# Swapping side chains in a minibinder against LptA

The target was LptA from Spiribacter, a protein of the lipopolysaccharide export system. The sequence used may represent one domain of it.

Target sequence: MTRLRELGGLGTLALALLLLPATPATAQEQGPVRLSADRAEVDNRSGTSVYRGDVVLTRGPARITGEVMWVYTNEQRELERVEVEGEPATYRQQPEGDGQLVEAEAPRMEYYASGPERVLLLQGGRLWQGENQVRGETITYFVADERVEAERGADGDDRIEVTVFPEREEGG

Starting 63-residue minibinder: EIEVEVEEEDKDSLVLVFSSKGKKFPLTIKHKFTDEERKEFIKEIKEGYKESKGKKPVTFYLK

Predicted structure:
Amino acid sequence: MTRLRELGGLGTLALALLLLPATPATAQEQGPVRLSADRAEVDNRSGTSVYRGDVVLTRGPARITGEVMWVYTNEQRELERVEVEGEPATYRQQPEGDGQLVEAEAPRMEYYASGPERVLLLQGGRLWQGENQVRGETITYFVADERVEAERGADGDDRIEVTVFPEREEGG
Amino acid sequence: EIEVEVEEEDKDSLVLVFSSKGKKFPLTIKHKFTDEERKEFIKEIKEGYKESKGKKPVTFYLK
């Protein structure tokens, strides 16, 4: 039967700019940041970048979206902080292993890569973790601990609201 | 089995842990509670959470 024609090289050019991280088996090397936006302004002297228009940032299992995003890096060019605004800005963490899916939205969010790694939902946030939901003026999600803090606004506009869905027992 | 535990109490915060089917949802409420307000809030959460029986979402508000 006819021999297969395999002229290589065809697939090597697709998405060559996709930088897959070296598999970091070590703790808390948080992987490469991938960012998509309509416009970008990079200031190499300050380590600050501004992205506008359907901004999407991904890093490992985390995804942040918004309309405007400010990205800050430290002296080693590692991600330090992200600030995002949108209508709403969104956050999603798809777990690996046994973690629960976390989704969140707020008009403004701040992600901190250390000290500890956390996401702040500001100006009225909502967060879902598994089947549970929290609303508050300020919500902080601590990524490593999978813990949530919620705080009410001073004027009562964004009361803390917690909704939990208890698991139903089988048959009684 | 479902339950809620109070993990930590301070003047400025309350740490709750909701448990269901071996999954835990720890939540810190940052609020300056009076002693009376805190006790009433905890009581309402525990009673509501137990009585839900998985048939409906249980919603709590900080008043």
């Amino acid at each position: 039967m006819t021999r297969l024609r395999e002229l290589g090289g065809l697939g090597t050019l697709a998405l060559a700019l996709l930088l897959l991280p070296a598999t970091p088996a070590t703790a808390q090397e948080q992987g490469p940041v991938r960012l998509s936006a309509d416009r970008a302004e990079v200031d190499n002297r300050s380590g600050t970048s501004v992205y506008r228009g359907d901004v999407v940032l991904t890093r490992g299992p985390a995804r942040i979206t918004g309309e405007v995003m400010w990205v800050y890096t430290n002296e080693q060019r590692e991600l330090e902080r992200v600030e995002v605004e949108g209508e709403p800005a969104t956050y999603r963490q798809q777990p690996e292993g046994d973690g629960q899916l976390v989704e969140a939205e707020a008009p403004r969010m701040e992600y901190y890569a250390s000290g500890p790694e956390r996401v702040l939902l500001l100006q009225g946030g909502r967060l879902w973790q598994g089947e549970n939901q929290v609303r508050g003026e300020t919500i902080t999600y601590f990524v490593a601990d999978e813990r949530v803090e919620a705080e009410r606004g001073a004027d009562g506009d964004d009361r803390i609201e917690v909704t939990v869905f208890p698991e139903r027992e089988e048959g009684g | 089995e479902i339950e809620v535990e109070v993990e930590e109490e301070d003047k400025d915060s309350l740490v709750l842990v909701f448990s269901s089917k071996g999954k835990k949802f720890p939540l810190t409420i940052k609020h300056k509670f009076t002693d009376e307000e805190r006790k009433e809030f905890i009581k309402e959460i525990k009673e509501g959470y137990k009585e839900s029986k998985g048939k409906k979402p249980v919603t709590f508000y900080l008043k």

The site lay mainly along the target's strands, taking in Gln129, Asn132, Val134, the stretch from Asp145 to Arg152 and that from Arg159 to Glu167. The starting binder paired its third strand with target Val148 and Ala150, and its fourth with target Ile160, Val162 and Val164.

All structures and binding outcomes here were predicted by computer, and none was measured. Each variant was made from the best design so far, called the parent, and compared with it. Every swap was in the binder.

## 1. Phe60Arg and Leu62Ala

Swapping Phe60Arg and Leu62Ala together was predicted to be damaging, and the parent stayed. These fourth-strand residues had made backbone hydrogen bonds to target Val162 and Ile160, with the leucine also touching Ile160 and Arg152. The variant could not be placed reliably, perhaps because it lost hydrophobic bulk beside a nonpolar surface.

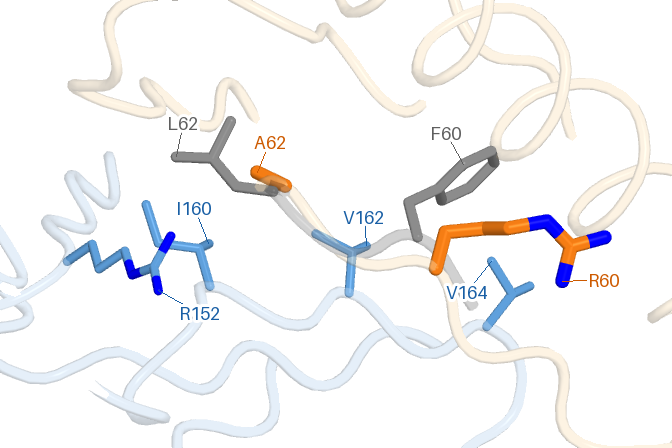
Phe60Arg and Leu62Ala near target Arg152, Ile160 and Val162, with old side chains gray, new ones orange and target residues blue. Here and below, any dashes link polar atoms that lie close in one sampled model; the text goes by what most predictions agree on, which may be fewer bonds.

## 2. Tyr61Met

Tyr61Met was predicted to be tolerated, but brought no gain and was not kept. On the fourth strand, tyrosine had rested against target Arg159 and Glu161, whereas methionine reached only Glu161. The aromatic ring appeared dispensable.

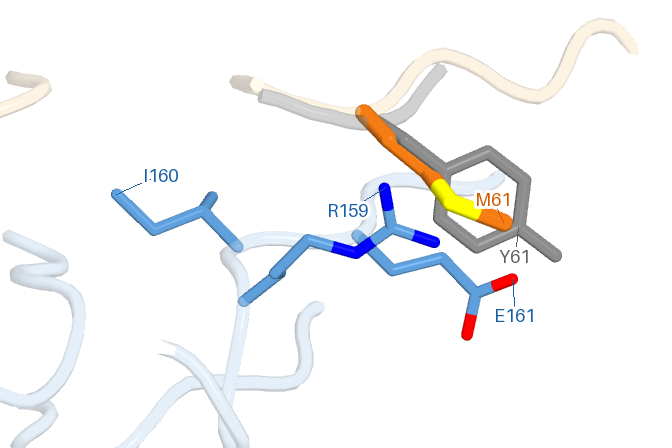
Tyr61Met beside target Arg159, Ile160 and Glu161.

## 3. Phe18Arg and Lys30Leu

The prediction for Phe18Arg with Lys30Leu was severely damaging, and both were discarded. Second-strand Phe18 had covered target Val164, while third-strand Lys30 lay against target Glu149 and Glu151. No dependable binding arrangement emerged. Putting charge beside the valine, removing it beside the glutamates, or both could have been responsible.

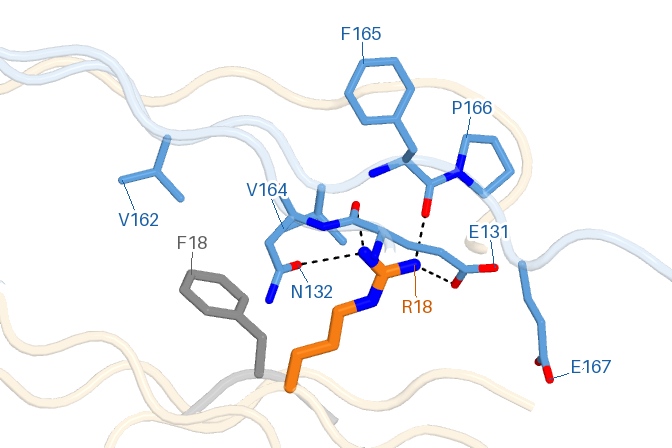
Phe18Arg near target Asn132, Val162 and Val164.

## 4. Lys21Gly and Pro26Leu

Together, Lys21Gly and Pro26Leu were predicted to be advantageous, giving a new parent. The loop lysine had only grazed target Glu167, and glycine made no lasting contact. On the third strand, leucine preserved proline's contact with target Arg147 and backbone bond to Val148. Binder Lys24 gained a backbone hydrogen bond to target Gln100, though some packing elsewhere was lost. Leucine may suit a strand better, or glycine the loop, but neither was tested alone.

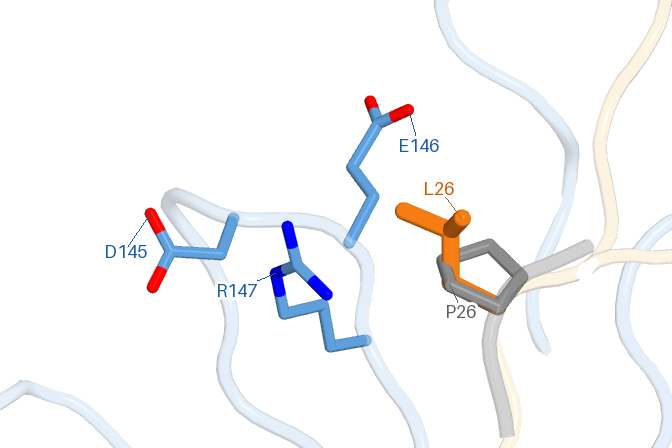
Pro26Leu beside target Asp145, Glu146 and Arg147.

## 5. Ile2Val

Ile2Val came out as neutral for predicted binding and was not adopted. The smaller loop residue still met target Pro166 and also touched Glu167, without evident benefit.

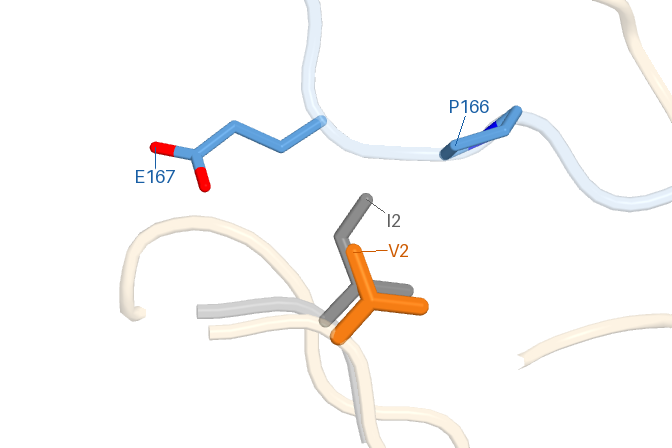
Ile2Val beside target Pro166 and Glu167.

## 6. Lys23Arg and Ser52Ala

The variant combining Lys23Arg and Ser52Ala was predicted to be advantageous and became the parent. Third-strand Arg23 leaned on target Gln100, as lysine had. In the binder's helix, alanine settled against target Pro166, which serine had scarcely reached. A methyl group plausibly suited both the helix and the proline ring, although the gain belonged to the pair.

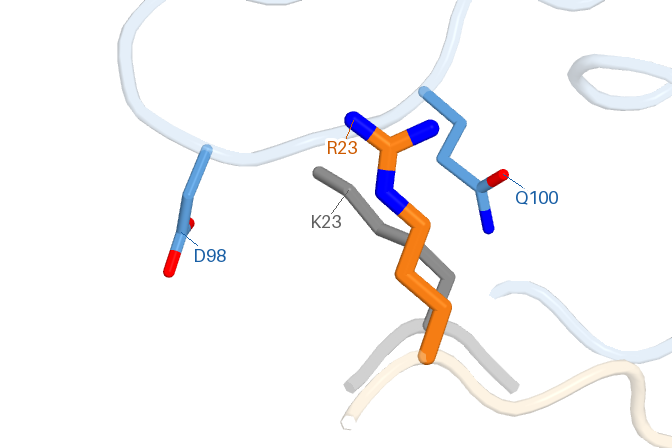
Lys23Arg near target Asp98 and Gln100.

## 7. Tyr49Phe

Tyr49Phe was carried forward, as it was predicted to be advantageous. This helix residue had touched target Val164 and Pro166, and without its hydroxyl kept only Val164. Binder Ser20 and Ala52 also lost Pro166, but binder Ile2 gained target Val164 and Phe165, and binder Phe25 gained target Val134. Removing a polar group may have let this hydrophobic cluster settle better.

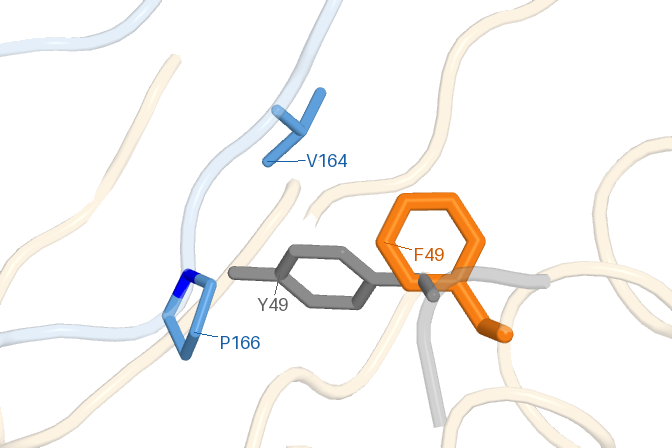
Tyr49Phe beside target Val164 and Pro166.

## 8. Gly21Lys and Arg23Lys

Restoring two starting residues, through Gly21Lys and Arg23Lys, was predicted to be tolerated, and the parent stood. Lys21 reached target Glu167, while Lys23 gave up arginine's contacts with target Gln100 and Glu167. This hinted that the earlier paired gains owed more to binder Leu26 and Ala52, though the two reversions might have offset each other.

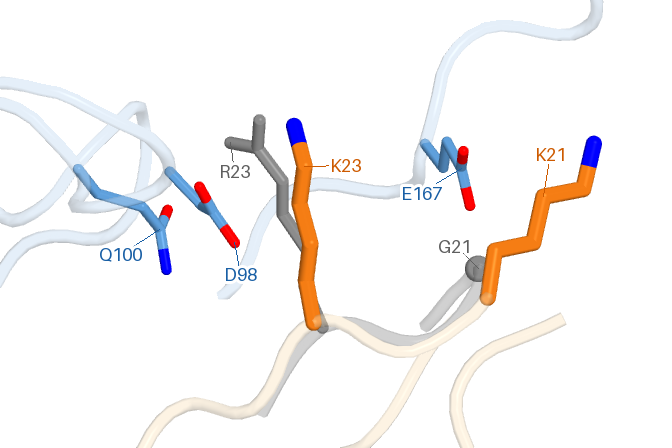
Gly21Lys and Arg23Lys near target Asp98, Gln100 and Glu167.

## 9. Thr59Ser and Lys63Asp

Thr59Ser with Lys63Asp left predicted binding essentially unchanged, so neither was retained. Serine kept the fourth-strand hydrogen bond to target Thr163 but lost contact with Glu161. At the binder's end, a backbone hydrogen bond to target Arg152 gave way to a salt bridge with Arg159, and the binder shifted position. A new charge pair thus did not guarantee a gain.

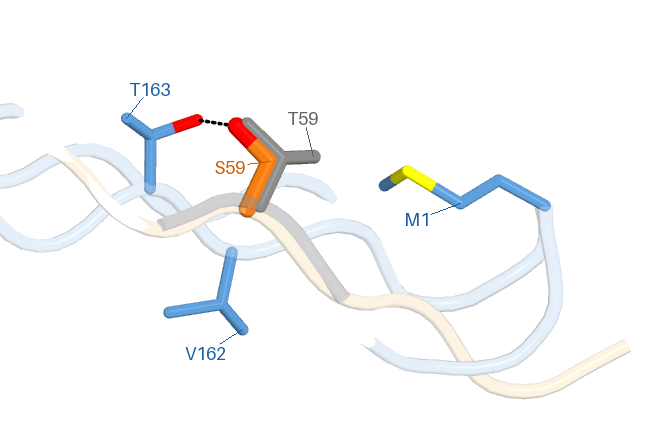
Thr59Ser near target Val162 and Thr163, with the old binder laid onto the new pose.

## 10. Phe25Arg and Lys30Arg

Phe25Arg plus Lys30Arg was predicted to be highly damaging and was dropped. Third-strand Phe25 had nestled among target Asn132, Val134, Val148 and Val164, whereas arginine hydrogen-bonded to Gln100 and Gln129. Arg30 kept lysine's partners and formed a salt bridge with target Glu149. Uncovering the valines seemed the likelier cause, though this variant could not separate the swaps.

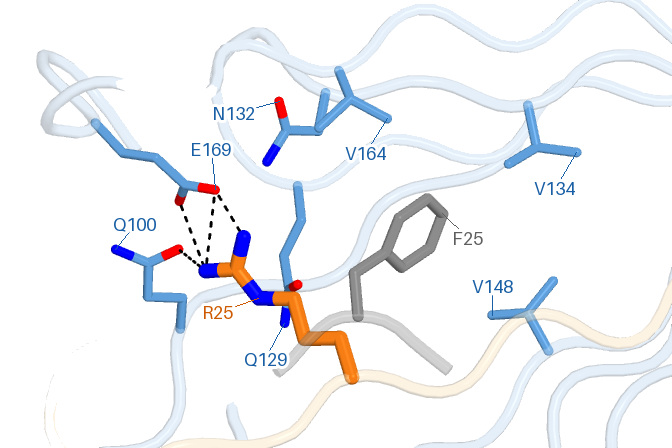
Phe25Arg among target Gln100, Gln129, Val134, Val148 and Val164.

## 11. Pro57Arg

Pro57Arg was rejected after it was predicted to be very damaging. Proline, in the loop before the fourth strand, had sat against target Phe165, and arginine kept that contact while adding Thr163. The contacts did not explain the loss, though proline's rigidity may have helped position the strand.

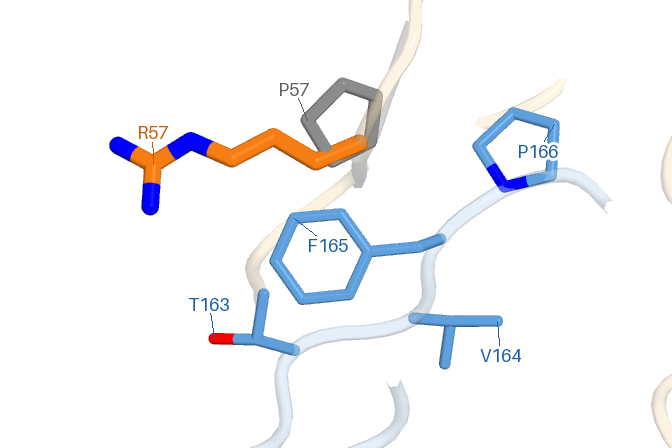
Pro57Arg beside target Thr163, Phe165 and Pro166.

## 12. Phe60Trp

Enlarging a ring with Phe60Trp was predicted to be strongly damaging, and phenylalanine stayed. Both residues touched target Val162 and bonded to its backbone, so the contacts offered no explanation. Tryptophan was possibly too bulky for the space between the proteins.

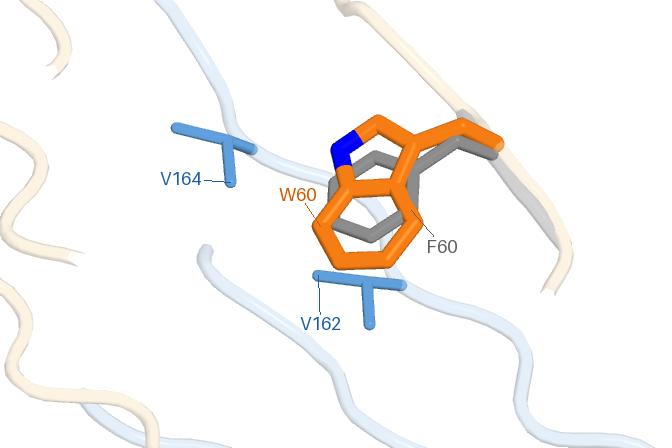
Phe60Trp beside target Val162 and Val164.

## 13. Phe25His

On its own, Phe25His was predicted to be severely damaging and was not kept. Histidine lost phenylalanine's contacts with target Asn132, Val134, Val148 and Val164, and merely brushed Gln129. Like the earlier arginine, this polar ring appeared to be a poor match for the valine patch.

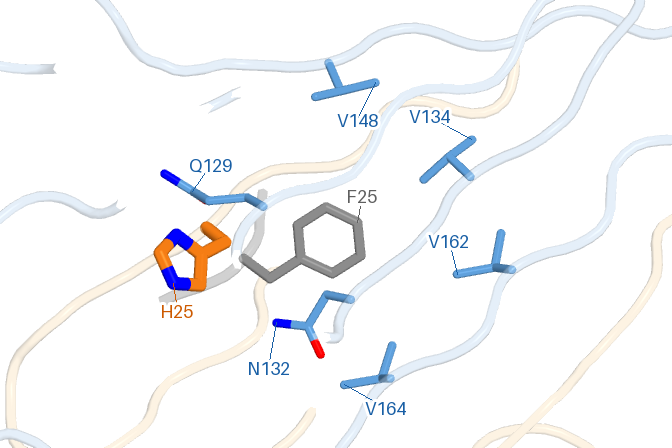
Phe25His among target Gln129, Asn132, Val134, Val148 and Val164.

## 14. Ile2Leu

Ile2Leu was predicted to be advantageous and entered the parent. Leucine lay against target Val164, Phe165 and Pro166, just as isoleucine had. Elsewhere, binder Ser20 gained packing with target Pro166 and Glu167, and binder Phe25 with target Gln129. Moving the side chain's branch point may have let its neighbors fit more closely.

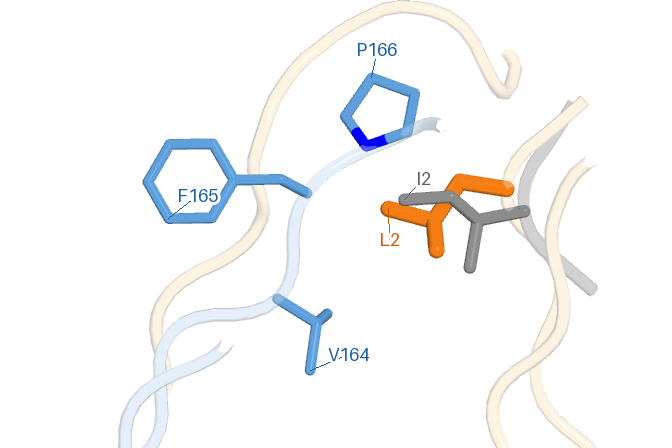
Ile2Leu beside target Val164, Phe165 and Pro166.

## 15. Lys56Glu

The charge reversal Lys56Glu was predicted to be tolerated, without displacing the parent. Either loop residue only skimmed target Pro166, which probably explained why charge mattered little here.

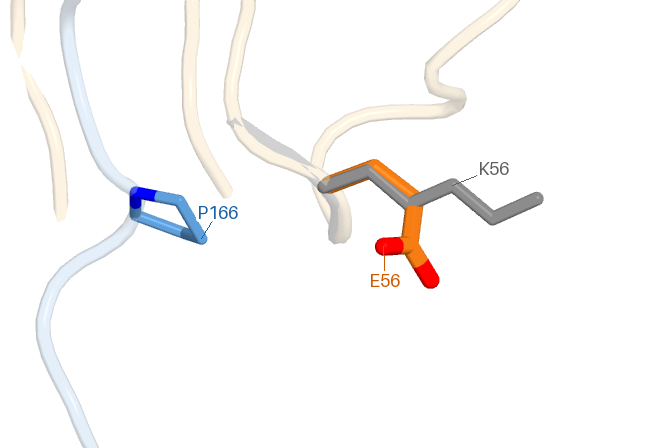
Lys56Glu near target Pro166.

## 16. Glu7Val and Thr28Val

Glu7Val and Thr28Val were jointly predicted to be neutral and were left behind. Loop residue Glu7 no longer had its starting salt bridge to target Arg147, and valine made no stable contact either. Third-strand Val28 retained backbone bonds to target Val148 and Ala150 and contact with Glu149, adding Arg147. Its resemblance to threonine in shape probably preserved the strand pairing.

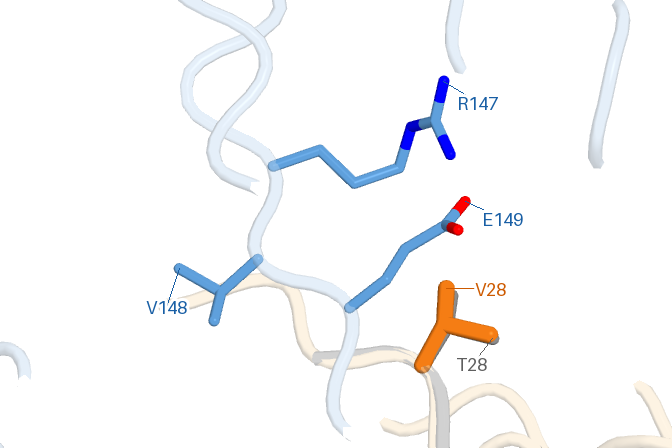
Thr28Val beside target Arg147, Val148 and Glu149, with the old binder laid onto the new pose.

## 17. Leu27His

Leu27His was predicted to be heavily damaging, so the parent remained. From the third strand, leucine had reached target Val134, Val148 and Val162. With histidine, the binder's placement became uncertain, plausibly because burying a polar ring among valines is costly.

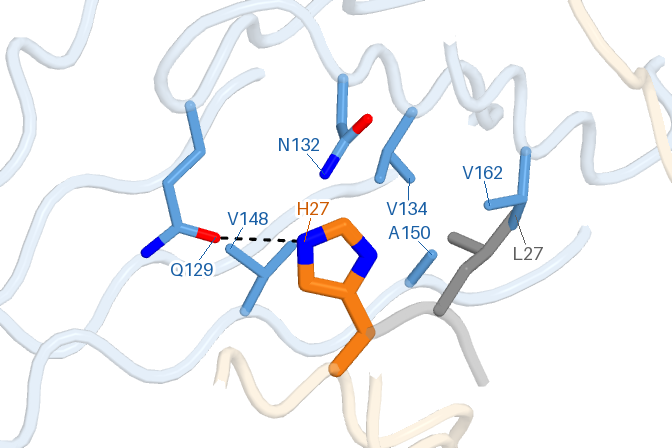
Leu27His among target Val134, Val148 and Val162.

## 18. Leu27Phe and Phe60Asp

Combining Leu27Phe with Phe60Asp was predicted to be very damaging, and neither was adopted. Both original side chains had touched target Val162, and the variant yielded no trustworthy complex. Phenylalanine may have crowded the valines, or aspartate may have brought charge into a nonpolar region.

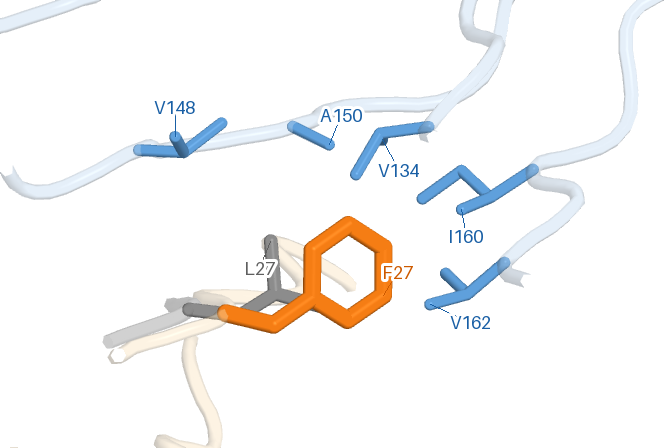
Leu27Phe near target Val134, Val148 and Val162, with the variant laid onto the parent's pose.

## The resulting design

The best design was variant 14, carrying Ile2Leu, Lys21Gly, Lys23Arg, Pro26Leu, Tyr49Phe and Ser52Ala. Its predicted binding was far better than the starting binder's, and its interface was modelled with confidence.

Final sequence: ELEVEVEEEDKDSLVLVFSSGGRKFLLTIKHKFTDEERKEFIKEIKEGFKEAKGKKPVTFYLK

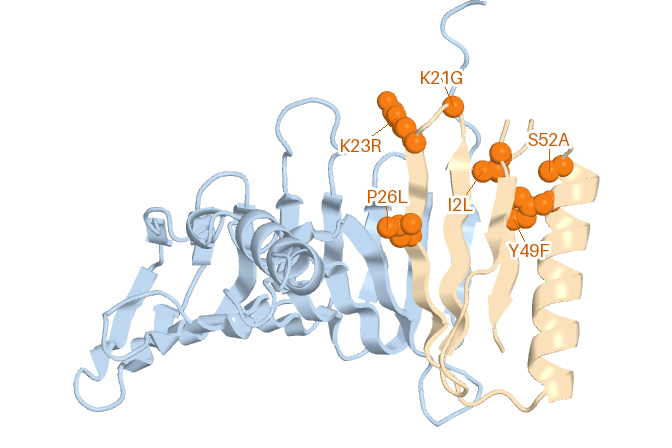
The whole final complex, with the target pale blue, the binder pale orange and side chains that differ from the start as orange spheres.

## What this target wants from a binder

The predictions favored backbone pairing on two fronts: binder positions 26, 28 and 30 with target Val148 and Ala150, and positions 58, 60 and 62 with target Val164, Val162 and Ile160. They also favored hydrophobic cover for the target's valines, supplied by binder Phe25, Leu27 and Phe60, probably helped by Phe18. Around target Val164 to Pro166, they preferred leucine at binder position 2, phenylalanine at 49 and proline at 57. Binder Leu26 and Ala52 looked worth keeping, though each arrived with another swap.

Binder positions 7, 28, 56, 59, 61 and 63 accepted the alternatives tried. The changes to avoid, by these predictions, were polar or charged side chains facing the valines, a larger ring at 60 and arginine at 57. The favored route was to keep the hydrophobic center intact and make modest adjustments around it.